# Designing a minibinder against a DUF1579 protein

The surface this binder covers is a stretch of β-strands and adjoining loops on a DUF1579 domain-containing protein from Bacteroidota. The binder is a helical miniprotein of 92 residues.

Target sequence: MKKLIISVLATLFFATGTLYAQQDKVTDNKNPMNKLSFLLGEWEGTGWRMTQTGKREYTNVFEKVTCRLDCGLFIVEGLGVKTDSVTKESKTVHDAFGIIYHDAKTNSISMRAHTKDGITETVIEFLEEKLIRWNMDIPNGGKIRFTVDFKTANKWIEIGEFSRDGLNWMKFLETTLTKTRD

Starting binder: GEERRDELRRLLMRFKRALARNIRKNGDDDSDDIKFLESIFDFFVDALGLDDGPFSFNRDDLERDYKDFEEDSDDDEDIFDLFMRLMEALEQ

Structure prediction before any mutation:
Amino acid sequence: MKKLIISVLATLFFATGTLYAQQDKVTDNKNPMNKLSFLLGEWEGTGWRMTQTGKREYTNVFEKVTCRLDCGLFIVEGLGVKTDSVTKESKTVHDAFGIIYHDAKTNSISMRAHTKDGITETVIEFLEEKLIRWNMDIPNGGKIRFTVDFKTANKWIEIGEFSRDGLNWMKFLETTLTKTRD
Amino acid sequence: GEERRDELRRLLMRFKRALARNIRKNGDDDSDDIKFLESIFDFFVDALGLDDGPFSFNRDDLERDYKDFEEDSDDDEDIFDLFMRLMEALEQ
Repeated sequence: MKKLIISVLATLFFATGTLYAQQDKVTDNKNPMNKLSFLLGEWEGTGWRMTQTGKREYTNVFEKVTCRLDCGLFIVEGLGVKTDSVTKESKTVHDAFGIIYHDAKTNSISMRAHTKDGITETVIEFLEEKLIRWNMDIPNGGKIRFTVDFKTANKWIEIGEFSRDGLNWMKFLETTLTKTRD
Repeated sequence: GEERRDELRRLLMRFKRALARNIRKNGDDDSDDIKFLESIFDFFVDALGLDDGPFSFNRDDLERDYKDFEEDSDDDEDIFDLFMRLMEALEQ
């Protein structure tokens, strides 16, 4: 059976288990996660991913983003489903659980994803207020990045790209979601 | 270990064969998707330090050498999963 594909924000994380208690002033009402409030809600749409045979594999994609602990912790649940056109049976081809949180020690927004195949963690970079990116270095100078554009109201437009040299980028993944519930 | 590298080598040979079949079937090498796949294959070969021979990629040879490579029931691996496998193989 084909491996599950992780999409969206839950795709790549580094483990950062160390918490650093700041002065009590950090516990007042200002929440560093507020700048990600546009993520909260339920999302659905479609996406495609390049396979080794040159096909673009299309799936229905669902993302649910909620928060806990006074909204200091975001929970992201991603699901990719492929429906057989004849039998009308659905098959889960992607299932991911992730968290997004502020790491006070590094003053960064971190994300950790769990799938059946493992755990990853990364840091979210803001290119613009509603344009986020995370990166992944792979051996031999290769690079992967995911960019998600939220600038159009209720739209989640994500691309995944690969580069051999960090200069020329080629798309291997694209997902377009619409928010269905706040 | 060597087991992860051996597994990836086997996947790369399947990758090469699937790519050759795609080129033969379509006959158009200007496709951005095909060029992307060639770039990925070359990247993996370089990253694993593989010699010429079975991993060399030549379009003239692909049409000739893979003519009998037909409708194989190969598993269709996601490119992202191949990146993950490469990272595991090289972090030993």

All structures and binding effects here come from computation, not experiment. Each mutant is compared with the parent sequence, the best design up to that point, and edits always refer to binder residues.

## 1. E91S

Loop residue E91 has no steady contact with the target. What happens when it becomes serine?

Prediction: The mutant underperforms badly in silico and has no reliable bound pose. The contacts do not explain why.

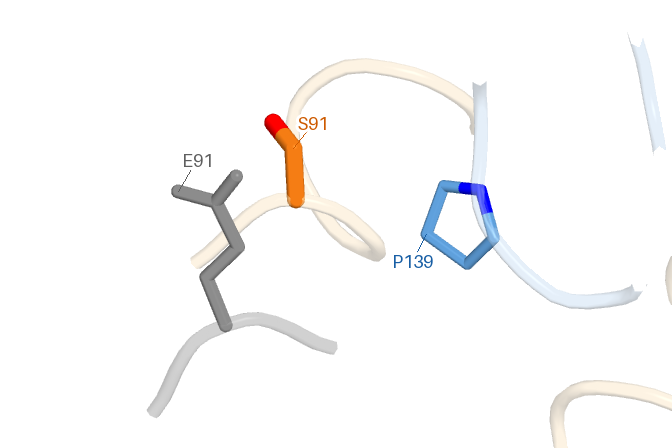
E91S near target P139, overlaid on the parent's pose, with the old side chain gray, the new one orange and target residues blue. Dashes in these pictures mark polar contacts in a single prediction; the text follows the consensus of the predictions, so the two can differ.

## 2. D33P

D33, in helix 2, rests on target M50 and forms a salt bridge with target R56. How does proline fare here?

Prediction: The edit is expected to diminish binding sharply, and the binder cannot be placed with confidence. Proline removes the charge and may also distort the helix.

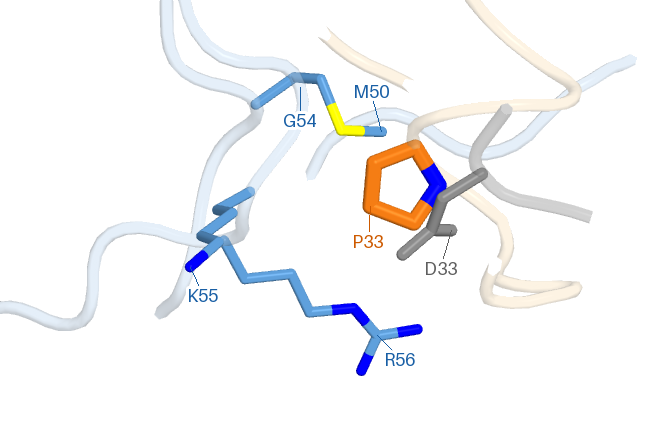
D33P with target M50, G54, K55 and R56.

## 3. R9E+E88R

Neither R9 in helix 1 nor E88 in helix 4 steadily touches the target. What does reversing both charges do?

Prediction: This mutant outperforms in silico and becomes the parent sequence. Neither new residue makes a steady contact. Longer-range electrostatics may contribute, but neither edit can be credited alone.

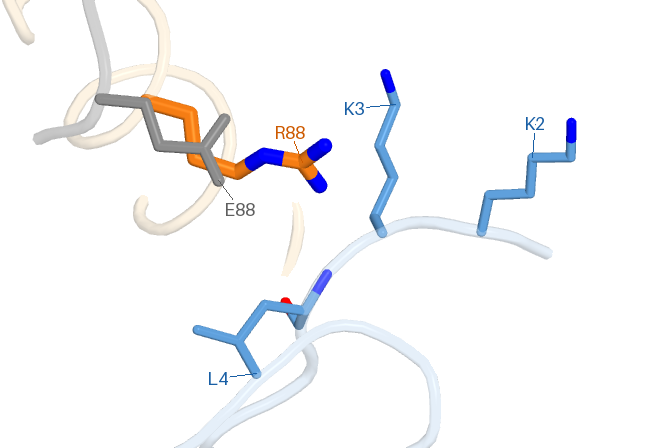
E88R with target K2, K3 and L4.

## 4. A18N

A18, in helix 1, lies against target T53. What is the effect of a larger, polar side chain?

Prediction: Computed binding is essentially unchanged, and the parent stays. N18 still meets T53, while binder F36 adds a contact with target K171. The site seems to have room for asparagine without rewarding it.

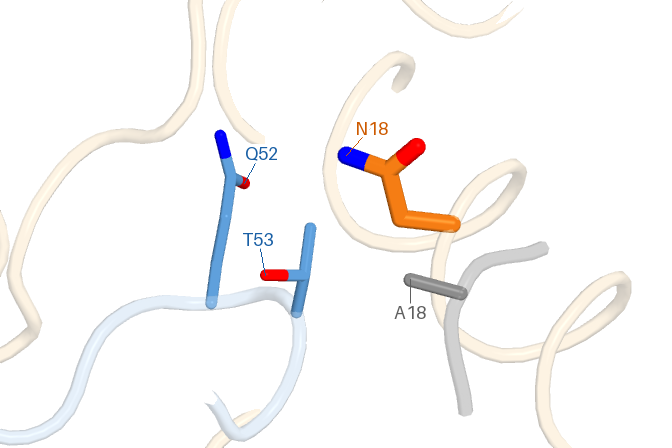
A18N with target Q52 and T53.

## 5. F36Q

F36, in helix 2, nestles among target M50, F162, M170 and F172. How does glutamine compare?

Prediction: The mutant underperforms in silico. Of those four partners, Q36 keeps only M170. The pose shifts, and binder F15, A18 and D33 lose packing contacts. A polar amide is probably a poor substitute for a ring in this hydrophobic patch.

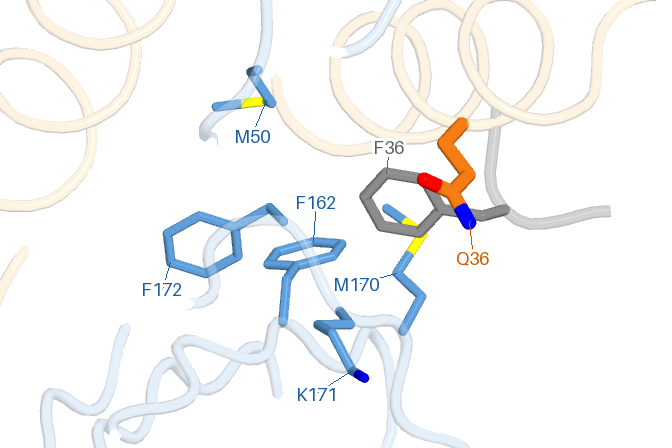
F36Q with target M50, F162, M170, K171 and F172.

## 6. D46G

D46, in helix 2, forms a salt bridge with target R164. What follows from removing its side chain?

Prediction: The mutant roughly matches the parent in silico and is not adopted. G46 only grazes target N140, so the salt bridge appears dispensable, perhaps because water competes for both charges.

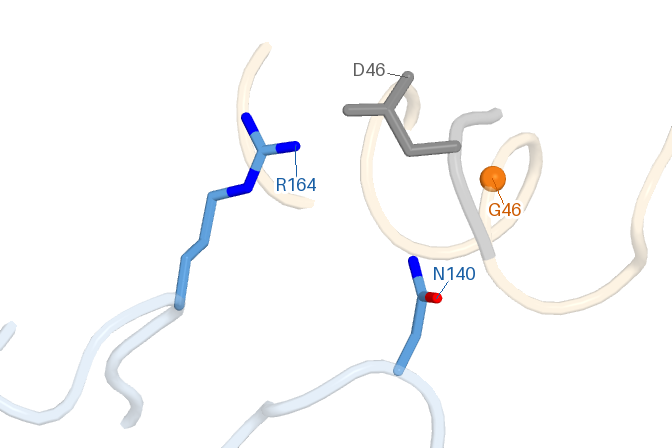
D46G with target N140 and R164.

## 7. F36L

Leucine is hydrophobic like F36, but smaller and not aromatic. How does it fare against target M50, F162, M170 and F172?

Prediction: A large drop in binding is predicted. L36 reaches all four partners, yet the pose shifts and binder F15, A18 and D33 again lose packing. Together with F36Q, this suggests that the ring's size and shape matter beyond hydrophobicity alone.

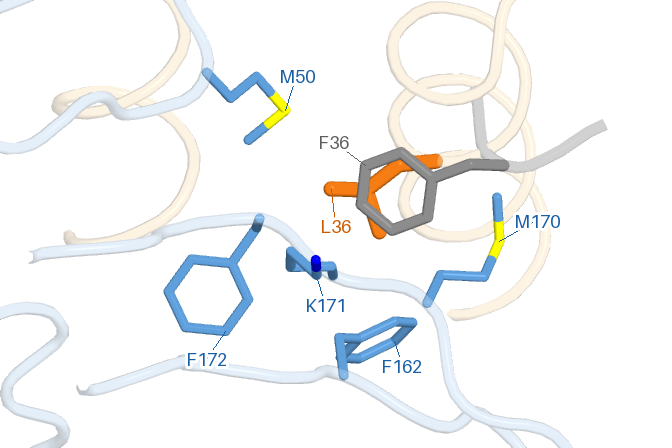
F36L with target M50, F162, M170, K171 and F172.

## 8. D76K

Loop residue D76 packs against and hydrogen-bonds to target T51 and T53, including the T53 backbone. What does lysine do here?

Prediction: The mutant underperforms severely in silico, with no dependable pose. Lysine cannot accept hydrogen bonds as aspartate does, and nearby target K55 may repel it.

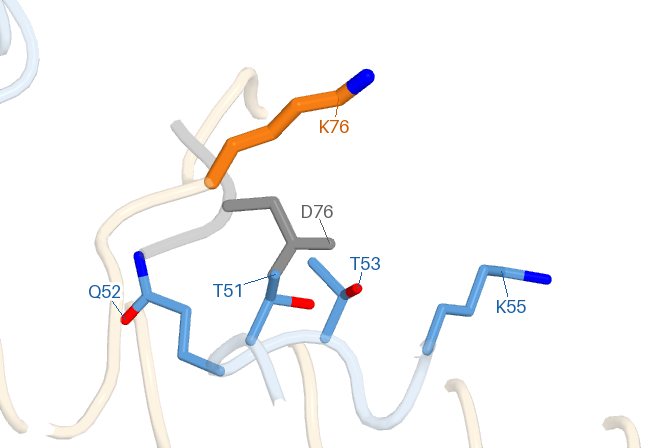
D76K with target T51, Q52, T53 and K55.

## 9. F15Y

F15, in helix 1, leans on target Q52. Does adding a hydroxyl matter?

Prediction: The edit is predicted to diminish binding. Y15 still touches Q52 and binder F80 gains contact with target V8, but binder D76 loses its hydrogen bond to the T53 backbone. The hydroxyl may disturb the fit around this target turn.

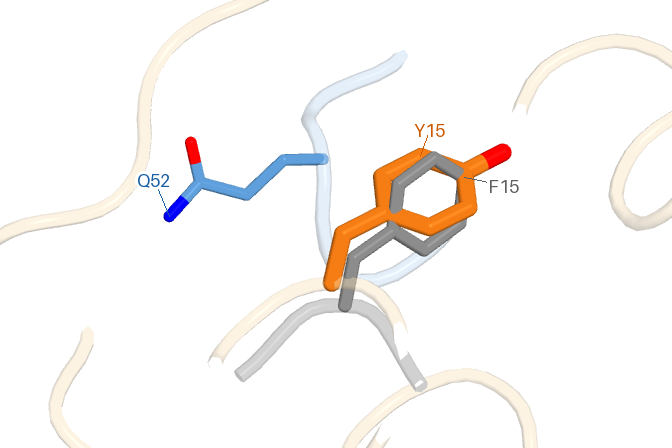
F15Y with target Q52.

## 10. I40L

I40, in helix 2, sits against target F162. How does its isomer leucine compare?

Prediction: Leucine is predicted to boost binding, so I40L joins the parent sequence. L40 keeps the F162 contact, and binder L82 replaces I79 in packing against target Q52. Leucine's greater helix preference or different branching may improve the fit.

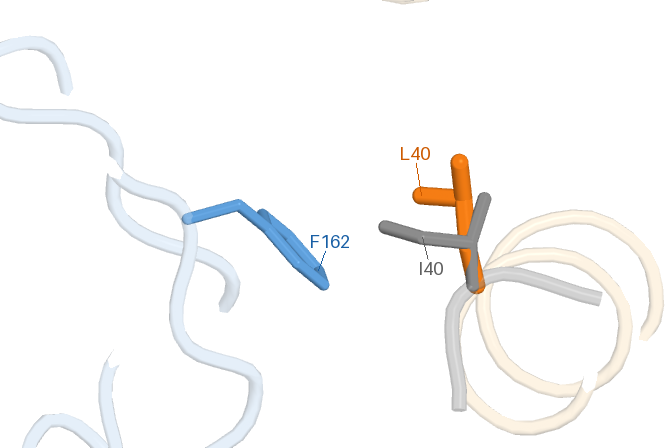
I40L with target F162.

## 11. D33P

In the updated parent, D33 still contacts target M50 and pairs with R56. How does proline behave in this background?

Prediction: It underperforms by a wide margin in silico. P33 makes no steady contact, binder L37 leaves target M50, and binder A18 leaves target T53. The disruption seems to spread beyond the salt bridge.

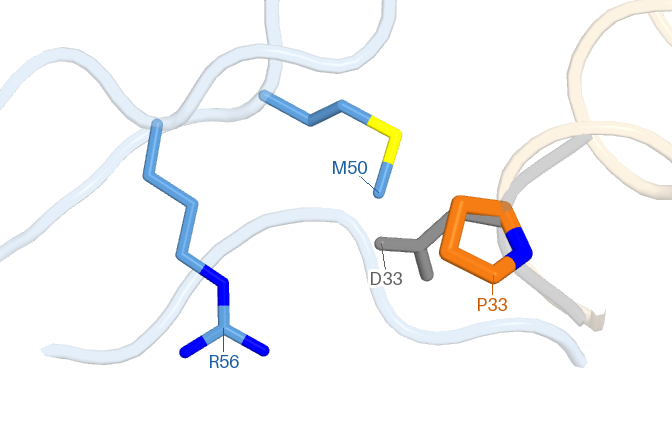
D33P with target M50 and R56.

## 12. L37I+F83Y

L37, in helix 2, touches target M50, Q52 and G54. F83, in helix 4, touches target I138, I144, F162 and F172. What do two conservative edits do together?

Prediction: Modelled binding falls steeply, and no convincing pose emerges. Isoleucine's branching could fit poorly, or tyrosine's hydroxyl could be stranded among hydrophobic residues. This mutant cannot separate the two.

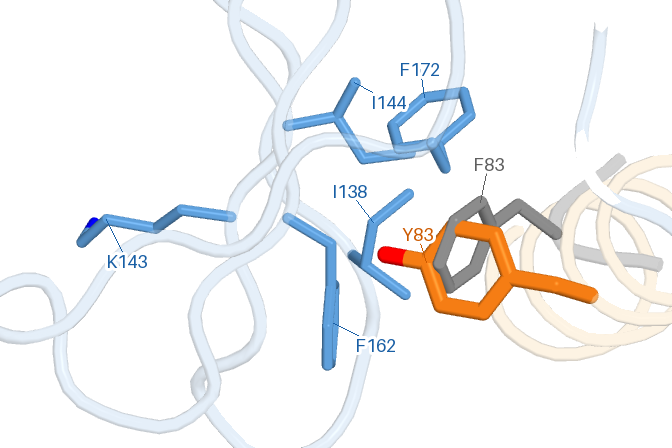
F83Y overlaid on the parent's pose, with target I138, K143, I144, F162 and F172.

## 13. D75F+L86E

Loop residue D75 hydrogen-bonds through its backbone to target Q52, while L86, in helix 4, rests on target P139. What happens when one turns hydrophobic and the other charged?

Prediction: The pair is predicted to diminish binding greatly. F75 packs against Q52 without the hydrogen bond, and E86 has no steady contact. Despite some new contacts elsewhere, binder F80 loses target F146 and binder F83 loses target I144. Either edit could be loosening helix 4's fit.

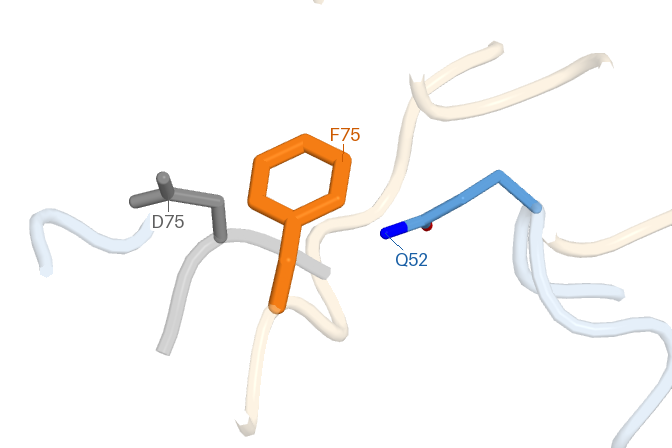
D75F with target Q52, the parent overlaid on the mutant's pose.

## 14. F80R

F80, in helix 4, lies on target M136, F146 and F172. How does arginine fare?

Prediction: The mutant heavily underperforms in silico. R80 keeps F172 and touches target V8, but loses M136 and F146 and comes close to target R49. Lost hydrophobic packing and repulsion between like charges are both plausible causes.

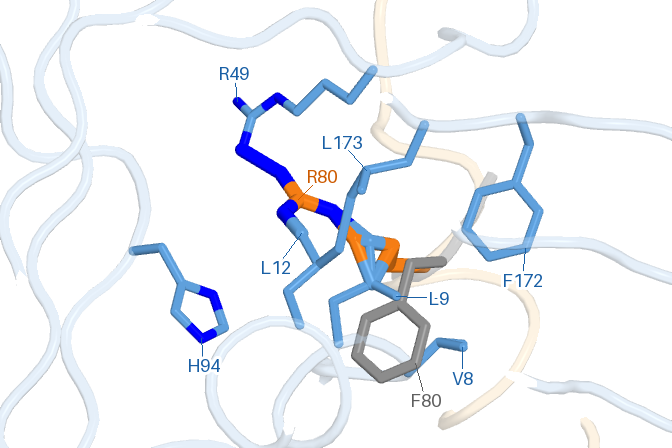
F80R with target V8, L9, L12, R49, H94, F172 and L173.

## 15. R21E

R21, in helix 1, makes no steady target contact. What does reversing its charge do?

Prediction: The edit is predicted to boost binding and enters the parent sequence. E21 also makes no steady contact. Binder R14 now meets target T53 and binder E77 gains a hydrogen bond to target Q52, while binder D76 lets go of target T51 and the T53 backbone. The benefit is probably indirect, perhaps electrostatic.

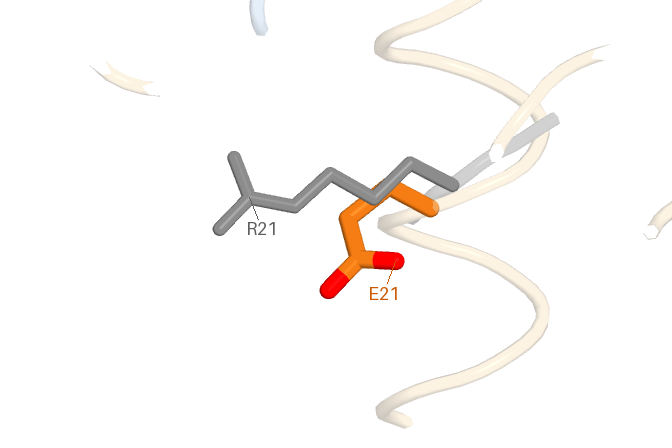
R21E, with no target residue close enough to be drawn.

## 16. D33P

With E21 in place, D33 retains its contacts with target M50 and R56. What does proline do now?

Prediction: Once more, it underperforms drastically in silico. P33 has no steady contact, and binder L37 loses M50. The lost salt bridge, a strained helix or both could be responsible.

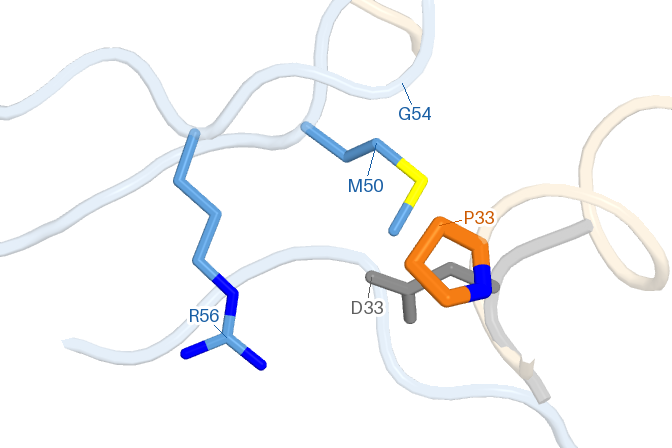
D33P with target M50, G54 and R56.

## The best design and what the target wants

The best design carries R9E+R21E+I40L+E88R and far outperforms the starting binder in silico.

Final binder: GEERRDELERLLMRFKRALAENIRKNGDDDSDDIKFLESLFDFFVDALGLDDGPFSFNRDDLERDYKDFEEDSDDDEDIFDLFMRLMRALEQ

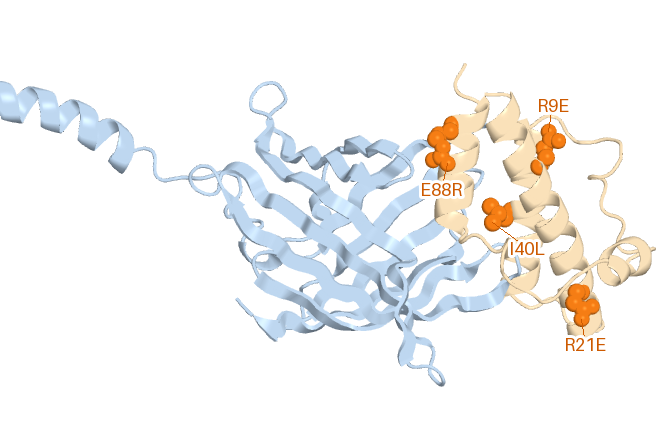
The final complex, with the target pale blue, the binder pale orange and side chains that differ from the start as orange spheres.

The predictions favor a hydrophobic core built from helices 2 and 4. Binder F36 and F80 do best as phenylalanine among the residues tried, covering target M50, M136, F146, F162, M170 and F172. Leucine is preferred to isoleucine at binder position 40. Binder L37, F43, F83, L86 and M87 extend this surface, though none is tested alone.

Around the core, the predictions favor binder D33 beside target R56, and binder D76 and F15 at the target's T51–T53 turn. Binder positions 18 and 46 appear more forgiving. The retained charge reversals make no steady contacts when introduced, although binder R88 forms a salt bridge with target D117 in the final model.

The changes to avoid, by these predictions, are proline at 33, leucine or glutamine at 36, tyrosine at 15, lysine at 76, arginine at 80 and, for unclear reasons, serine at 91, along with the pairs L37I+F83Y and D75F+L86E.